A leucine, the first of an adjacent pair in a loop, stood out at this site on the PH domain of human oxysterol-binding protein-related protein 10. The binder was an antibody Fv, numbered here sequentially along each chain. All structures and outcomes were computed, so every statement about binding is a prediction from a modeled interface.

Target sequence: EPALEGVLSKYTNLLQGWQNRYFVLDFEAGILQYFVNEQSKHQKPRGVLSLSGAIVSLSDEAPHMLVVYSANGEMFKLRAADAKEKQFWVTQLRACAK

Starting design: VH: QVQLQESGPGLVKPSETLSLTCTVSGFSDEESTWHWVRQAPGKGLEWLGVINRSGKAIYNTPFTSRLTISVDTSKNQFSLKLSSVTAADTAVYYCARESGGAIDHWGQGTLVTVSS VL: EIVLTQSPDFQSVTPKEKVTITCRASQSGRLFSHWYQQKPDQSPKLLIKHLSTLESGIPSRFSGSGSGTDFTLTINSLEAEDAATYYCQQESETSFTFGQGTKLEIK

Predicted structure:
């Protein structure tokens, strides 16, 4: 009933590095959206990734890191605040990808 | 669709400054970054540096004293200046767009010859 | 700073053969190697991104894999138009690095 949402850190590029973004998982639509912050979540999302057929991988490249690959080749590198939050997001994203 | 085109003089005298401009369509994406890469004749790819639309840049270490990359968002352009050139700077210069750690669009490249 | 070392530097290959090109990183922990193809007198072209994702329009005979420090590009059934130089590439927090290249020629 409650949608999964919260802050994750997203890798952007070499120059800006990891930036906090507010993520919203929409189970019905099968999409992961993100926004600059929680206050902007009712506006146009800054990015959207389809979870249909997506793969969620773990990585040691950075602490508490997960990677979400969409079937169309888009990719989000994400970091959770701790290992428990990482595992929770991984579980939910994989369930939605099925 | 992103397209990139290098422009500038093809011949530069030693000790002078090599100056190139890349004109970009699709320059609105704030997470994309814009690279200069060069390739000396018969050699491999050499990364020179990267810039974003706000003007923040990082340069490959050997070039930090000679290289400046700049951006003009009003013209959808980014530029390269390489000072004090020698024959070793003779190369094809590419501008390129990075997204997600990979360069997904390359310009056609422009040959710059450094010769007296 | 990451140094990427490709192997082999050069290989003469027969059409229909399986070809494997390796890229070894000087530091571990990177998931991602990207691969580019460059034909003579052309710009490089992105072939594989994010380890194993084929770029649009790239034939399925190309594949990428790897982990740790060792990454590979495989051409499962070489075609004549695959004669080119191939580069691996990685990004780190402070650098953007290409391998030295692997040239494939047709016998």
């Amino acid at each position: 009933e409650p949608a999964l949402e919260g802050v994750l850190s997203k890798y952007t590029n070499l120059l800006q590095g990891w930036q906090n973004r507010y993520f919203v998982l929409d189970f019905e639509a099968g999409i992961l959206q993100y926004f600059v912050n929680e206050q902007s979540k009712h506006q146009k999302p800054r990015g959207v990734l389809s979870l249909s057929g997506a793969i969620v991988s773990l990585s040691d490249e950075a602490p508490h890191m997960l990677v979400v690959y969409s079937a169309n080749g888009e990719m989000f590198k994400l970091r959770a605040a701790d290992a428990k939050e990482k595992q929770f997001w991984v579980t939910q994203l994989r369930a939605c990808a099925k | 669709q992103v397209q990139l085109q290098e422009s500038g003089p093809g011949l530069v005298k030693p000790s002078e400054t090599l100056s190139l401009t890349c004109t970009v369509s699709g320059f609105s994406d704030e997470e994309s970054t814009w690279h200069w890469v060069r390739q000396a004749p018969g050699k491999g790819l050499e990364w020179l540096g990267v810039i974003n639309r706000s003007g923040k840049a990082i340069y490959n270490t050997p070039f930090t004293s000679r290289l400046t990359i700049s951006v003009d968002t009003s013209k959808n352009q980014f530029s390269l200046k390489l000072s004090s050139v020698t024959a070793a700077d003779t190369a094809v210069y590419y501008c390129a767009r990075e997204s997600g750690g990979a360069i997904d669009h390359w310009g056609q490249g422009t040959l710059v010859t450094v010769s007296s | 700073e990451i140094v990427l070392t490709q192997s082999p530097d050069f290989q003469s290959v027969t059409p229909k053969e399986k070809v494997t090109i390796t890229c070894r990183a000087s530091q571990s922990g990177r998931l991602f190697s990207h691969w580019y193809q460059q034909k003579p007198d052309q710009s490089p072209k992105l072939l594989i991104k994010h380890l194993s994702t084929l770029e649009s329009g790239i034939p399925s005979r190309f594949s990428g894999s790897g982990s740790g420090t060792d990454f590979t590009l495989t051409i499962n059934s070489l075609e004549a138009e695959d004669a080119a130089t191939y580069y691996c590439q990685q990004e780190s927090e402070t650098s953007f690095t290409f391998g030295q290249g692997t040239k494939l020629e047709i016998k």

The leucine pair was target L14 and L15. At the start, L14 lay against light-chain E91 and heavy-chain W47, and L15 against heavy-chain V50, N52, K56 and I58. Heavy-chain E30 and E31 faced a basic patch formed by target K10, R21 and R46, while light-chain F32 and H50 met the strand surface around target M75.

## Round 1: CDR-H2 and CDR-L3

Heavy-chain K56R + light-chain E91H was worth a look because it impaired predicted binding. Heavy-chain K56 had packed against target L15 and hydrogen-bonded to its backbone. Light-chain E91 had rested against target Y11 and L14, hydrogen-bonding to the tyrosine and to the leucine's backbone. The variant could not be placed reliably, so neither substitution could be singled out, and the starting design remained the current lead.

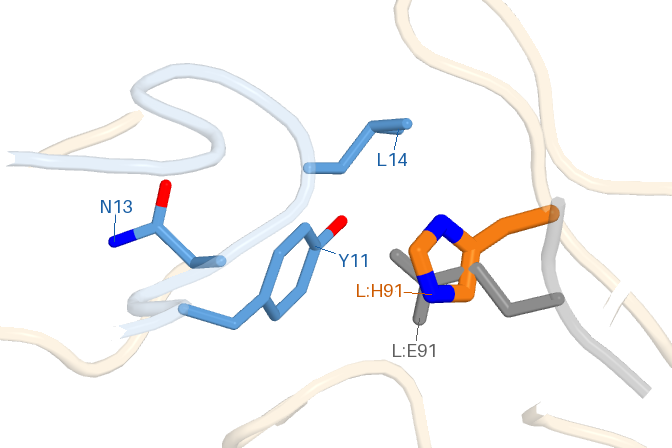
Light-chain E91H beside target Y11, N13 and L14, with the old side chain gray, the new one orange and target residues blue. Here and below, any dashes link polar atoms that lie close in one sampled model; some don't hold up in repeat predictions, and the text doesn't count them.

## Round 2: Neighbors in CDR-L3

Light-chain S92G + E93K, compared with the current lead, produced much tighter predicted binding. Both positions only grazed target L14 before and after, and new packing between heavy-chain E30 and target R46 hardly explained so large a gain. Glycine may have let the loop relax, or the charge reversal may have suited its surroundings. Both substitutions were carried forward.

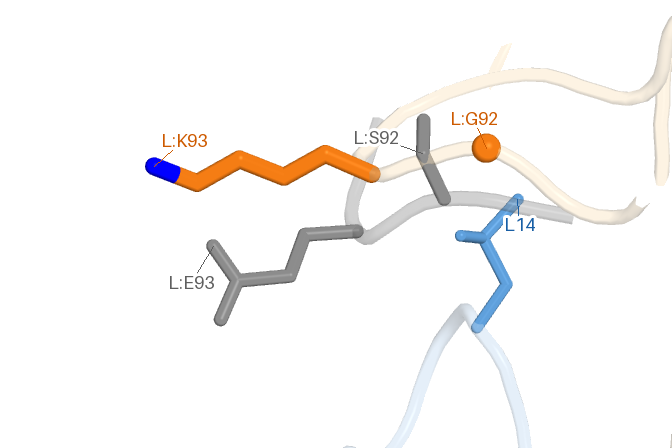
Light-chain S92G + E93K beside target L14.

## Round 3: Light-chain positions 50 and 93

When light-chain H50V + K93Q was modeled, the complex was strongly destabilized. Valine still met target Y69 and M75, as histidine had, and glutamine brushed target L14 much like lysine, so the contacts offered no clear cause. A small branched side chain may have covered the tyrosine and methionine less well than a flat ring, or the lost positive charge may have mattered. The pair was dropped.

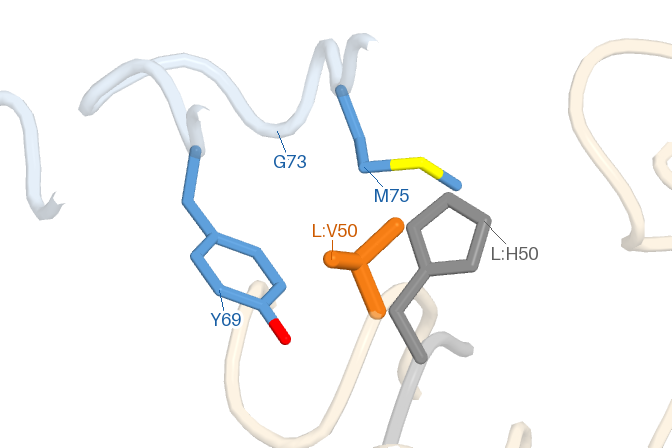
Light-chain H50V beside target Y69, G73 and M75.

## Round 4: A histidine in each chain

Heavy-chain D29H + light-chain R30H was of interest because it left predicted binding about the same. Heavy-chain D29 had no stable partner, whereas histidine hydrogen-bonded to the backbone of target R46. Meanwhile, light-chain position 30 gave up its salt bridge to target E61, and heavy-chain E31 lost its bridge to target R46. Gains and losses may have canceled, and the current lead stood.

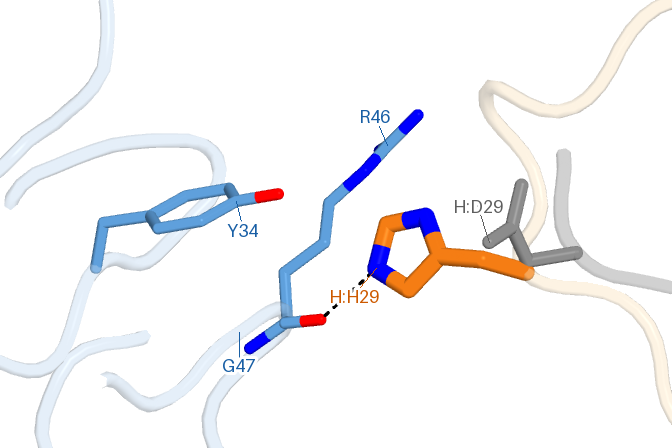
Heavy-chain D29H beside target Y34, R46 and G47.

## Round 5: Neighbors in CDR-H2

Heavy-chain A57T + I58L gave predicted binding roughly equivalent to that of the current lead. Position 57 stayed at the fringe of target L15. Leucine at 58 kept isoleucine's packing against target L14 but not L15, and light-chain L31 picked up target V67. This edge of the leucine pair seemed tolerant of modest changes in shape. Neither substitution was kept.

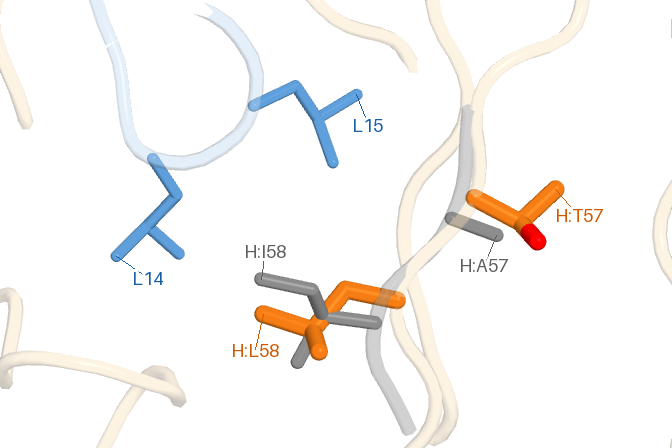
Heavy-chain A57T + I58L beside target L14 and L15.

## Round 6: CDR-H2 and CDR-L1

When heavy-chain I58L + light-chain F32S was modeled, the stability of the complex was essentially unaffected. The new leucine again packed against target L14 alone. Light-chain F32 had covered target V67, M75 and K77, whereas serine only skimmed M75. Elsewhere, light-chain K49 gained packing against target G73, and light-chain E91 lost its bond to the target L14 backbone. The phenyl ring apparently mattered less than its contacts suggested, but the current lead was unchanged.

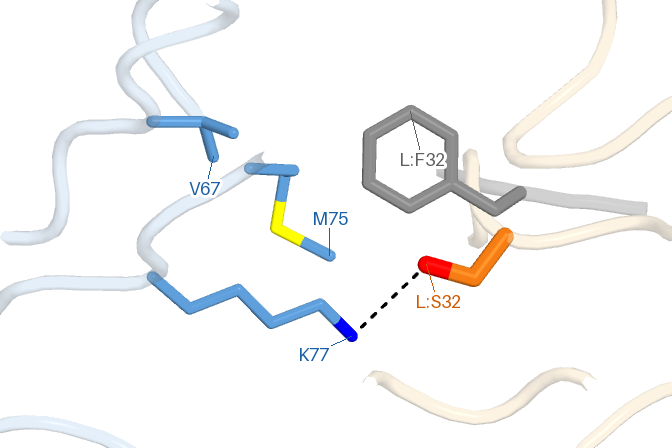
Light-chain F32S beside target V67, M75 and K77.

## Round 7: CDR-H1 and the light-chain framework

Heavy-chain E30K + light-chain K49T merited a look because it severely impaired predicted binding. Heavy-chain E30 had packed against target R46 and formed a salt bridge with it, while light-chain K49 had only brushed target Y69 and G73. No dependable pose emerged. Repulsion between the new lysine and the basic patch was a plausible cause, although the framework substitution could have contributed. Both were discarded.

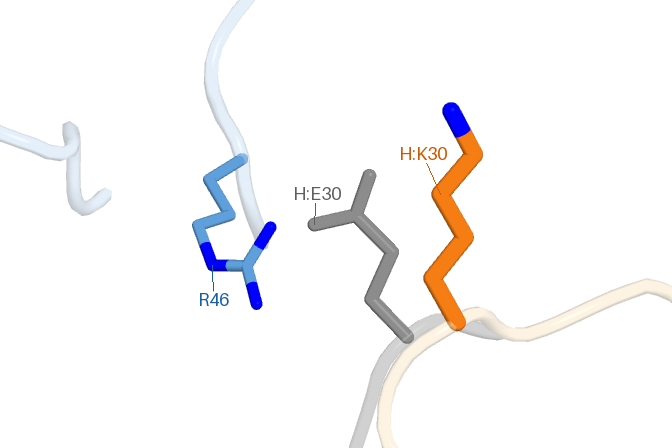
Heavy-chain E30K laid onto the earlier design's pose, beside target R46.

## Round 8: CDR-H1 and CDR-L2

Heavy-chain D29H + light-chain T53A, set against the current lead, produced tighter predicted binding. Unlike the aspartate, the histidine packed against target R46 and hydrogen-bonded to its backbone. Light-chain T53 had hydrogen-bonded to target Y69; alanine did so through its backbone and settled against target Y69 and G73. Light-chain K49 also reached G73, suggesting that the smaller side chain let this region approach more closely.

The gain came despite loss of the heavy-chain E31 bridge to target R46 and the light-chain E91 bond to the target L14 backbone. D29H had been part of a neutral pair in round 4, but neither substitution was tested alone. Both were carried forward.

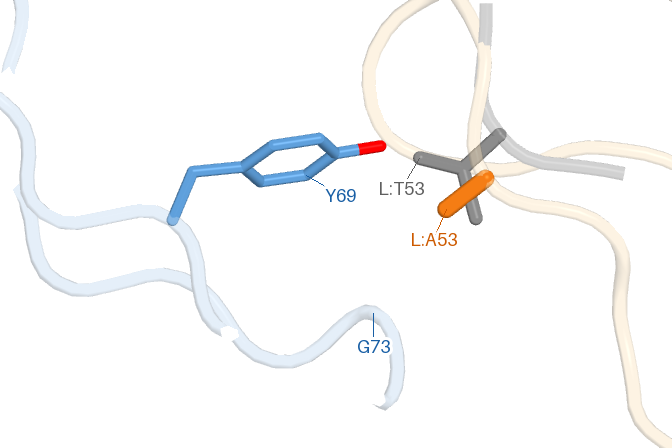
Light-chain T53A beside target Y69 and G73.

## Round 9: A glycine and a tyrosine

When heavy-chain A57G + light-chain E91Y was modeled, the complex was greatly destabilized. Heavy-chain position 57 remained marginal to target L15. The tyrosine still lay against target Y11 but lacked glutamate's hydrogen bond to it and its packing with target L14. Heavy-chain K56 and I58 also lost packing at the leucine pair, and light-chain K49 lost a salt bridge to target E74, though heavy-chain E31 regained target R46. The bulky ring may have displaced the target loop, or glycine may have loosened CDR-H2. Neither was retained.

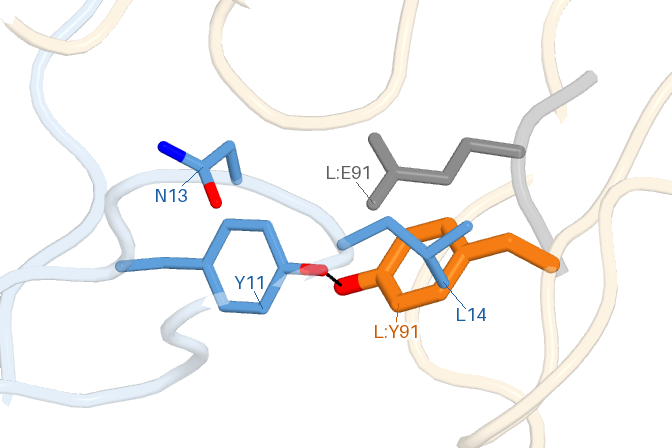
Light-chain E91Y beside target Y11, N13 and L14.

## Round 10: Heavy-chain positions 31 and 52

Heavy-chain E31V + N52D deserved attention because it weakened predicted binding. E31 had formed salt bridges with target K10 and R21, hydrogen-bonded to target Y34 and, through its backbone, N13, and packed against target T12. Valine merely grazed target N13 and R46, and heavy-chain H29 also let go of R46. Aspartate at heavy-chain 52 kept its contact with target L15 and added a hydrogen bond to target Q16. Removing a carboxylate from the basic patch probably outweighed that addition, and the pair was dropped.

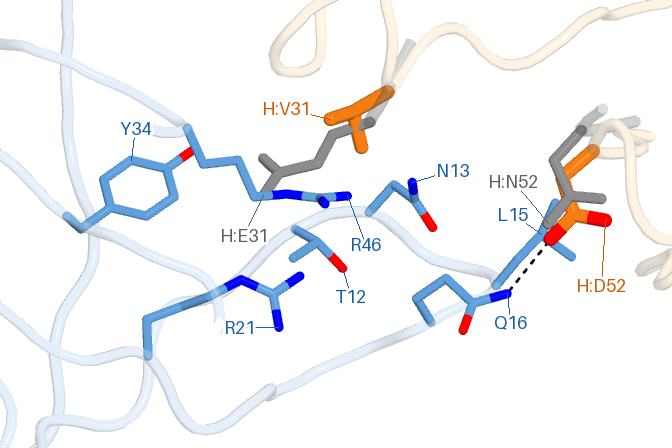
Heavy-chain E31V + N52D beside target T12, N13, L15, Q16, R21, Y34 and R46.

## Round 11: Heavy-chain positions 50 and 98

Heavy-chain V50T + E98D produced much looser predicted binding than the current lead. Valine had packed against target L15, which the similarly sized but polar threonine scarcely touched. Shortening heavy-chain E98 removed a glancing contact with target N13. Farther away, heavy-chain H29 lost target R46, and light-chain A53 lost its hydrogen bond to target Y69. A hydroxyl may have suited the leucine poorly, though a shift in CDR-H3 was also possible. Neither substitution advanced.

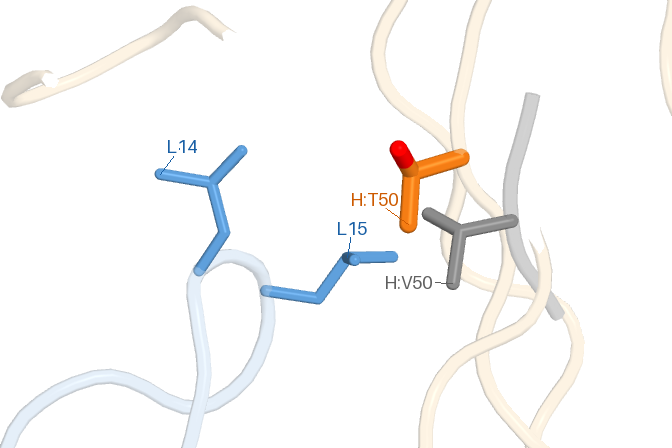
Heavy-chain V50T beside target L14 and L15.

## Round 12: A tyrosine and a threonine

When heavy-chain V50Y + light-chain S95T was modeled, the complex was severely destabilized, and the binder found no reliable placement. Heavy-chain V50 had sat against target L15, while light-chain S95 had been peripheral to target L14. Tyrosine may have been too large for the space. Together with round 11, this suggested a preference for a compact nonpolar residue at heavy-chain 50, although neither round isolated it. The current lead stood.

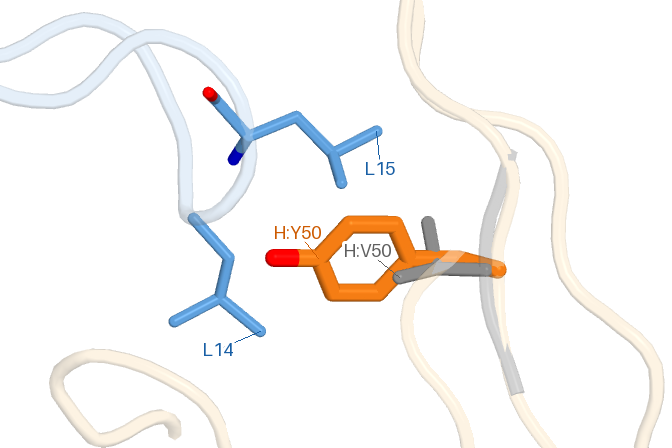
Heavy-chain V50Y laid onto the earlier design's pose, beside target L14 and L15.

## Round 13: An aromatic in each chain

Heavy-chain I51Y + light-chain H50F was worth examining because it sharply impaired predicted binding. Heavy-chain I51 had hardly reached target L15, whereas light-chain H50 had packed against target Y69 and M75. The new pose was too uncertain to interpret. Tyrosine may have disturbed the fold beneath CDR-H2, or histidine may have offered a combination of shape and polarity that phenylalanine and the earlier valine lacked. Both substitutions were discarded.

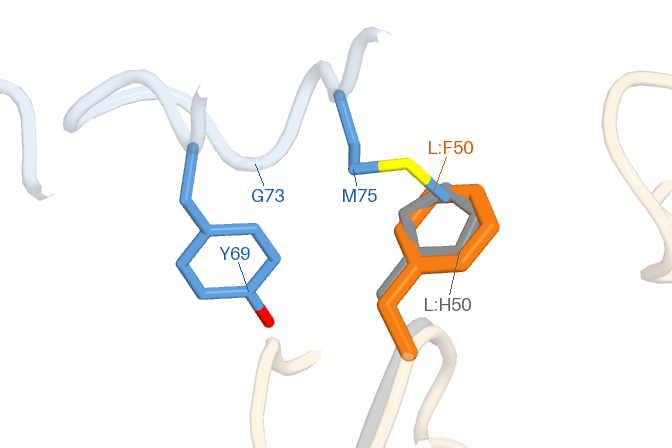
Light-chain H50F beside target Y69, G73 and M75.

## Round 14: Heavy-chain positions 58 and 101

Heavy-chain I58R + G101L, compared with the current lead, produced tighter predicted binding. Glycine had made no lasting contact, but leucine reached from CDR-H3 to pack against target Y11. Arginine only brushed target L14 and L15, where isoleucine had packed, and light-chain R30 came close to the like charge of target K77. New nonpolar contact with the tyrosine was the likelier source of the gain, though its effect was not isolated. Both substitutions were carried forward.

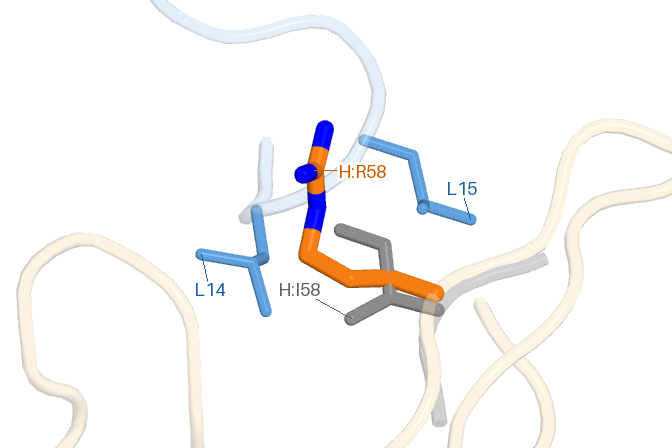
Heavy-chain I58R beside target L14 and L15.

## Round 15: CDR-H2 and CDR-L2

When heavy-chain K56R + light-chain S52T was modeled, the complex was about as stable as before. Arginine, also long and basic, reproduced lysine's packing against target L15 and the hydrogen bond to its backbone. Light-chain position 52 had no consistent target contact either way. This tolerance pointed toward light-chain E91H as the trouble in round 1, although the background had since changed. The current lead was kept.

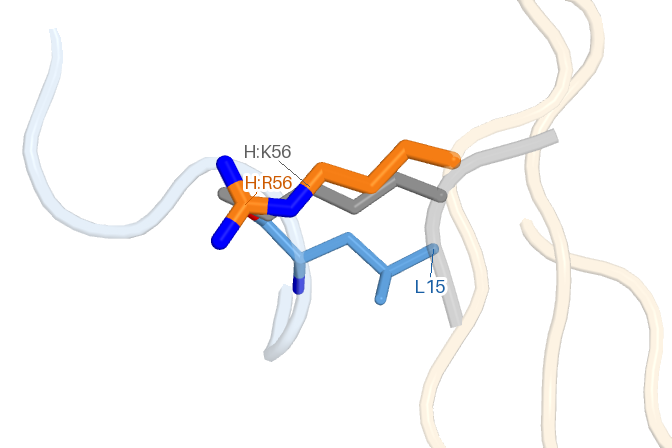
Heavy-chain K56R beside target L15.

## Round 16: CDR-H3 and CDR-L3

Heavy-chain L101I + light-chain S95Y was instructive because it greatly weakened predicted binding. Isoleucine left target Y11 for target E74 and M75, while tyrosine, like serine, only grazed target L14. Light-chain A53 lost its packing against target G73, and new contacts elsewhere, including a hydrogen bond from heavy-chain R58 to the target L14 backbone, did not compensate. Branching nearer the backbone may have turned the side chain away from Y11, or the tyrosine may have crowded CDR-L3. The pair was dropped.

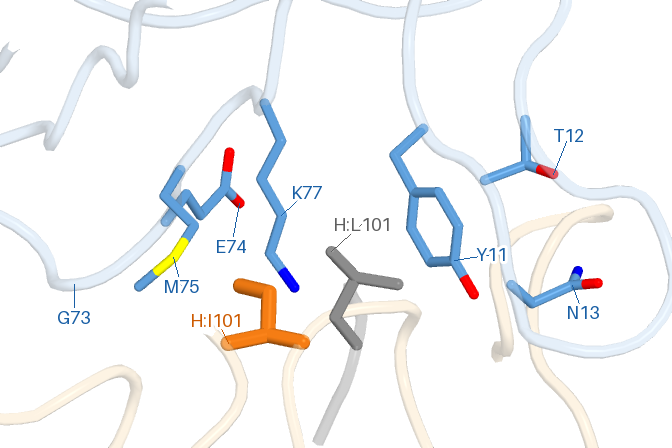
Heavy-chain L101I beside target Y11, T12, N13, G73, E74, M75 and K77.

## The resulting design

The best design overall came from round 14 and was predicted to bind far better than the start. It carried heavy-chain D29H + I58R + G101L and light-chain T53A + S92G + E93K, and its interface was modeled with confidence.

Final design: VH: QVQLQESGPGLVKPSETLSLTCTVSGFSHEESTWHWVRQAPGKGLEWLGVINRSGKARYNTPFTSRLTISVDTSKNQFSLKLSSVTAADTAVYYCARESGLAIDHWGQGTLVTVSS VL: EIVLTQSPDFQSVTPKEKVTITCRASQSGRLFSHWYQQKPDQSPKLLIKHLSALESGIPSRFSGSGSGTDFTLTINSLEAEDAATYYCQQEGKTSFTFGQGTKLEIK

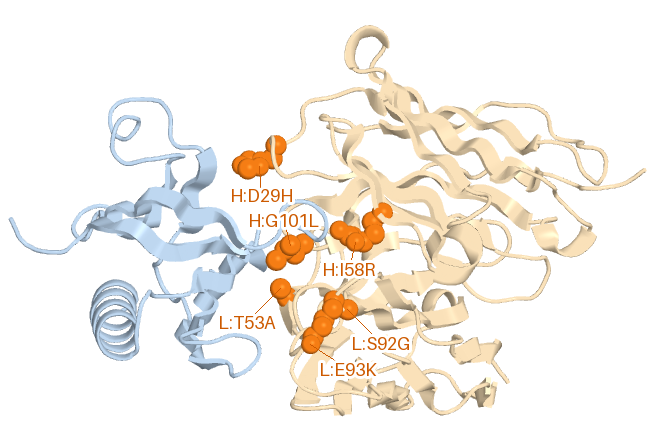
The whole final complex, with the target pale blue, the binder pale orange and side chains that differ from the start as orange spheres.

## What the target wanted

At the basic patch, the predictions favored glutamate at heavy-chain 31 for target K10, R21 and Y34, with heavy-chain H29 and E30 against target R46. Around target Y11 and the leucine pair, they favored a hydrogen-bonding glutamate at light-chain 91, leucine at heavy-chain 101, compact nonpolar valine at heavy-chain 50, and lysine or arginine at heavy-chain 56. Along target Y69, G73, E74 and M75, they favored light-chain K49 for its charge, H50 for its polar ring and A53 for its small size. Light-chain G92 and K93 together brought a large predicted gain with little direct contact, while light-chain 32 and heavy-chain 58 tolerated change.

Because substitutions came in pairs, these preferences remained inferences. On that footing, the predictions favored avoiding loss or reversal of negative charge at heavy-chain 30 and 31, rings at light-chain 91, polar or bulky residues at heavy-chain 50, purely nonpolar residues at light-chain 50, and larger replacements for light-chain S95.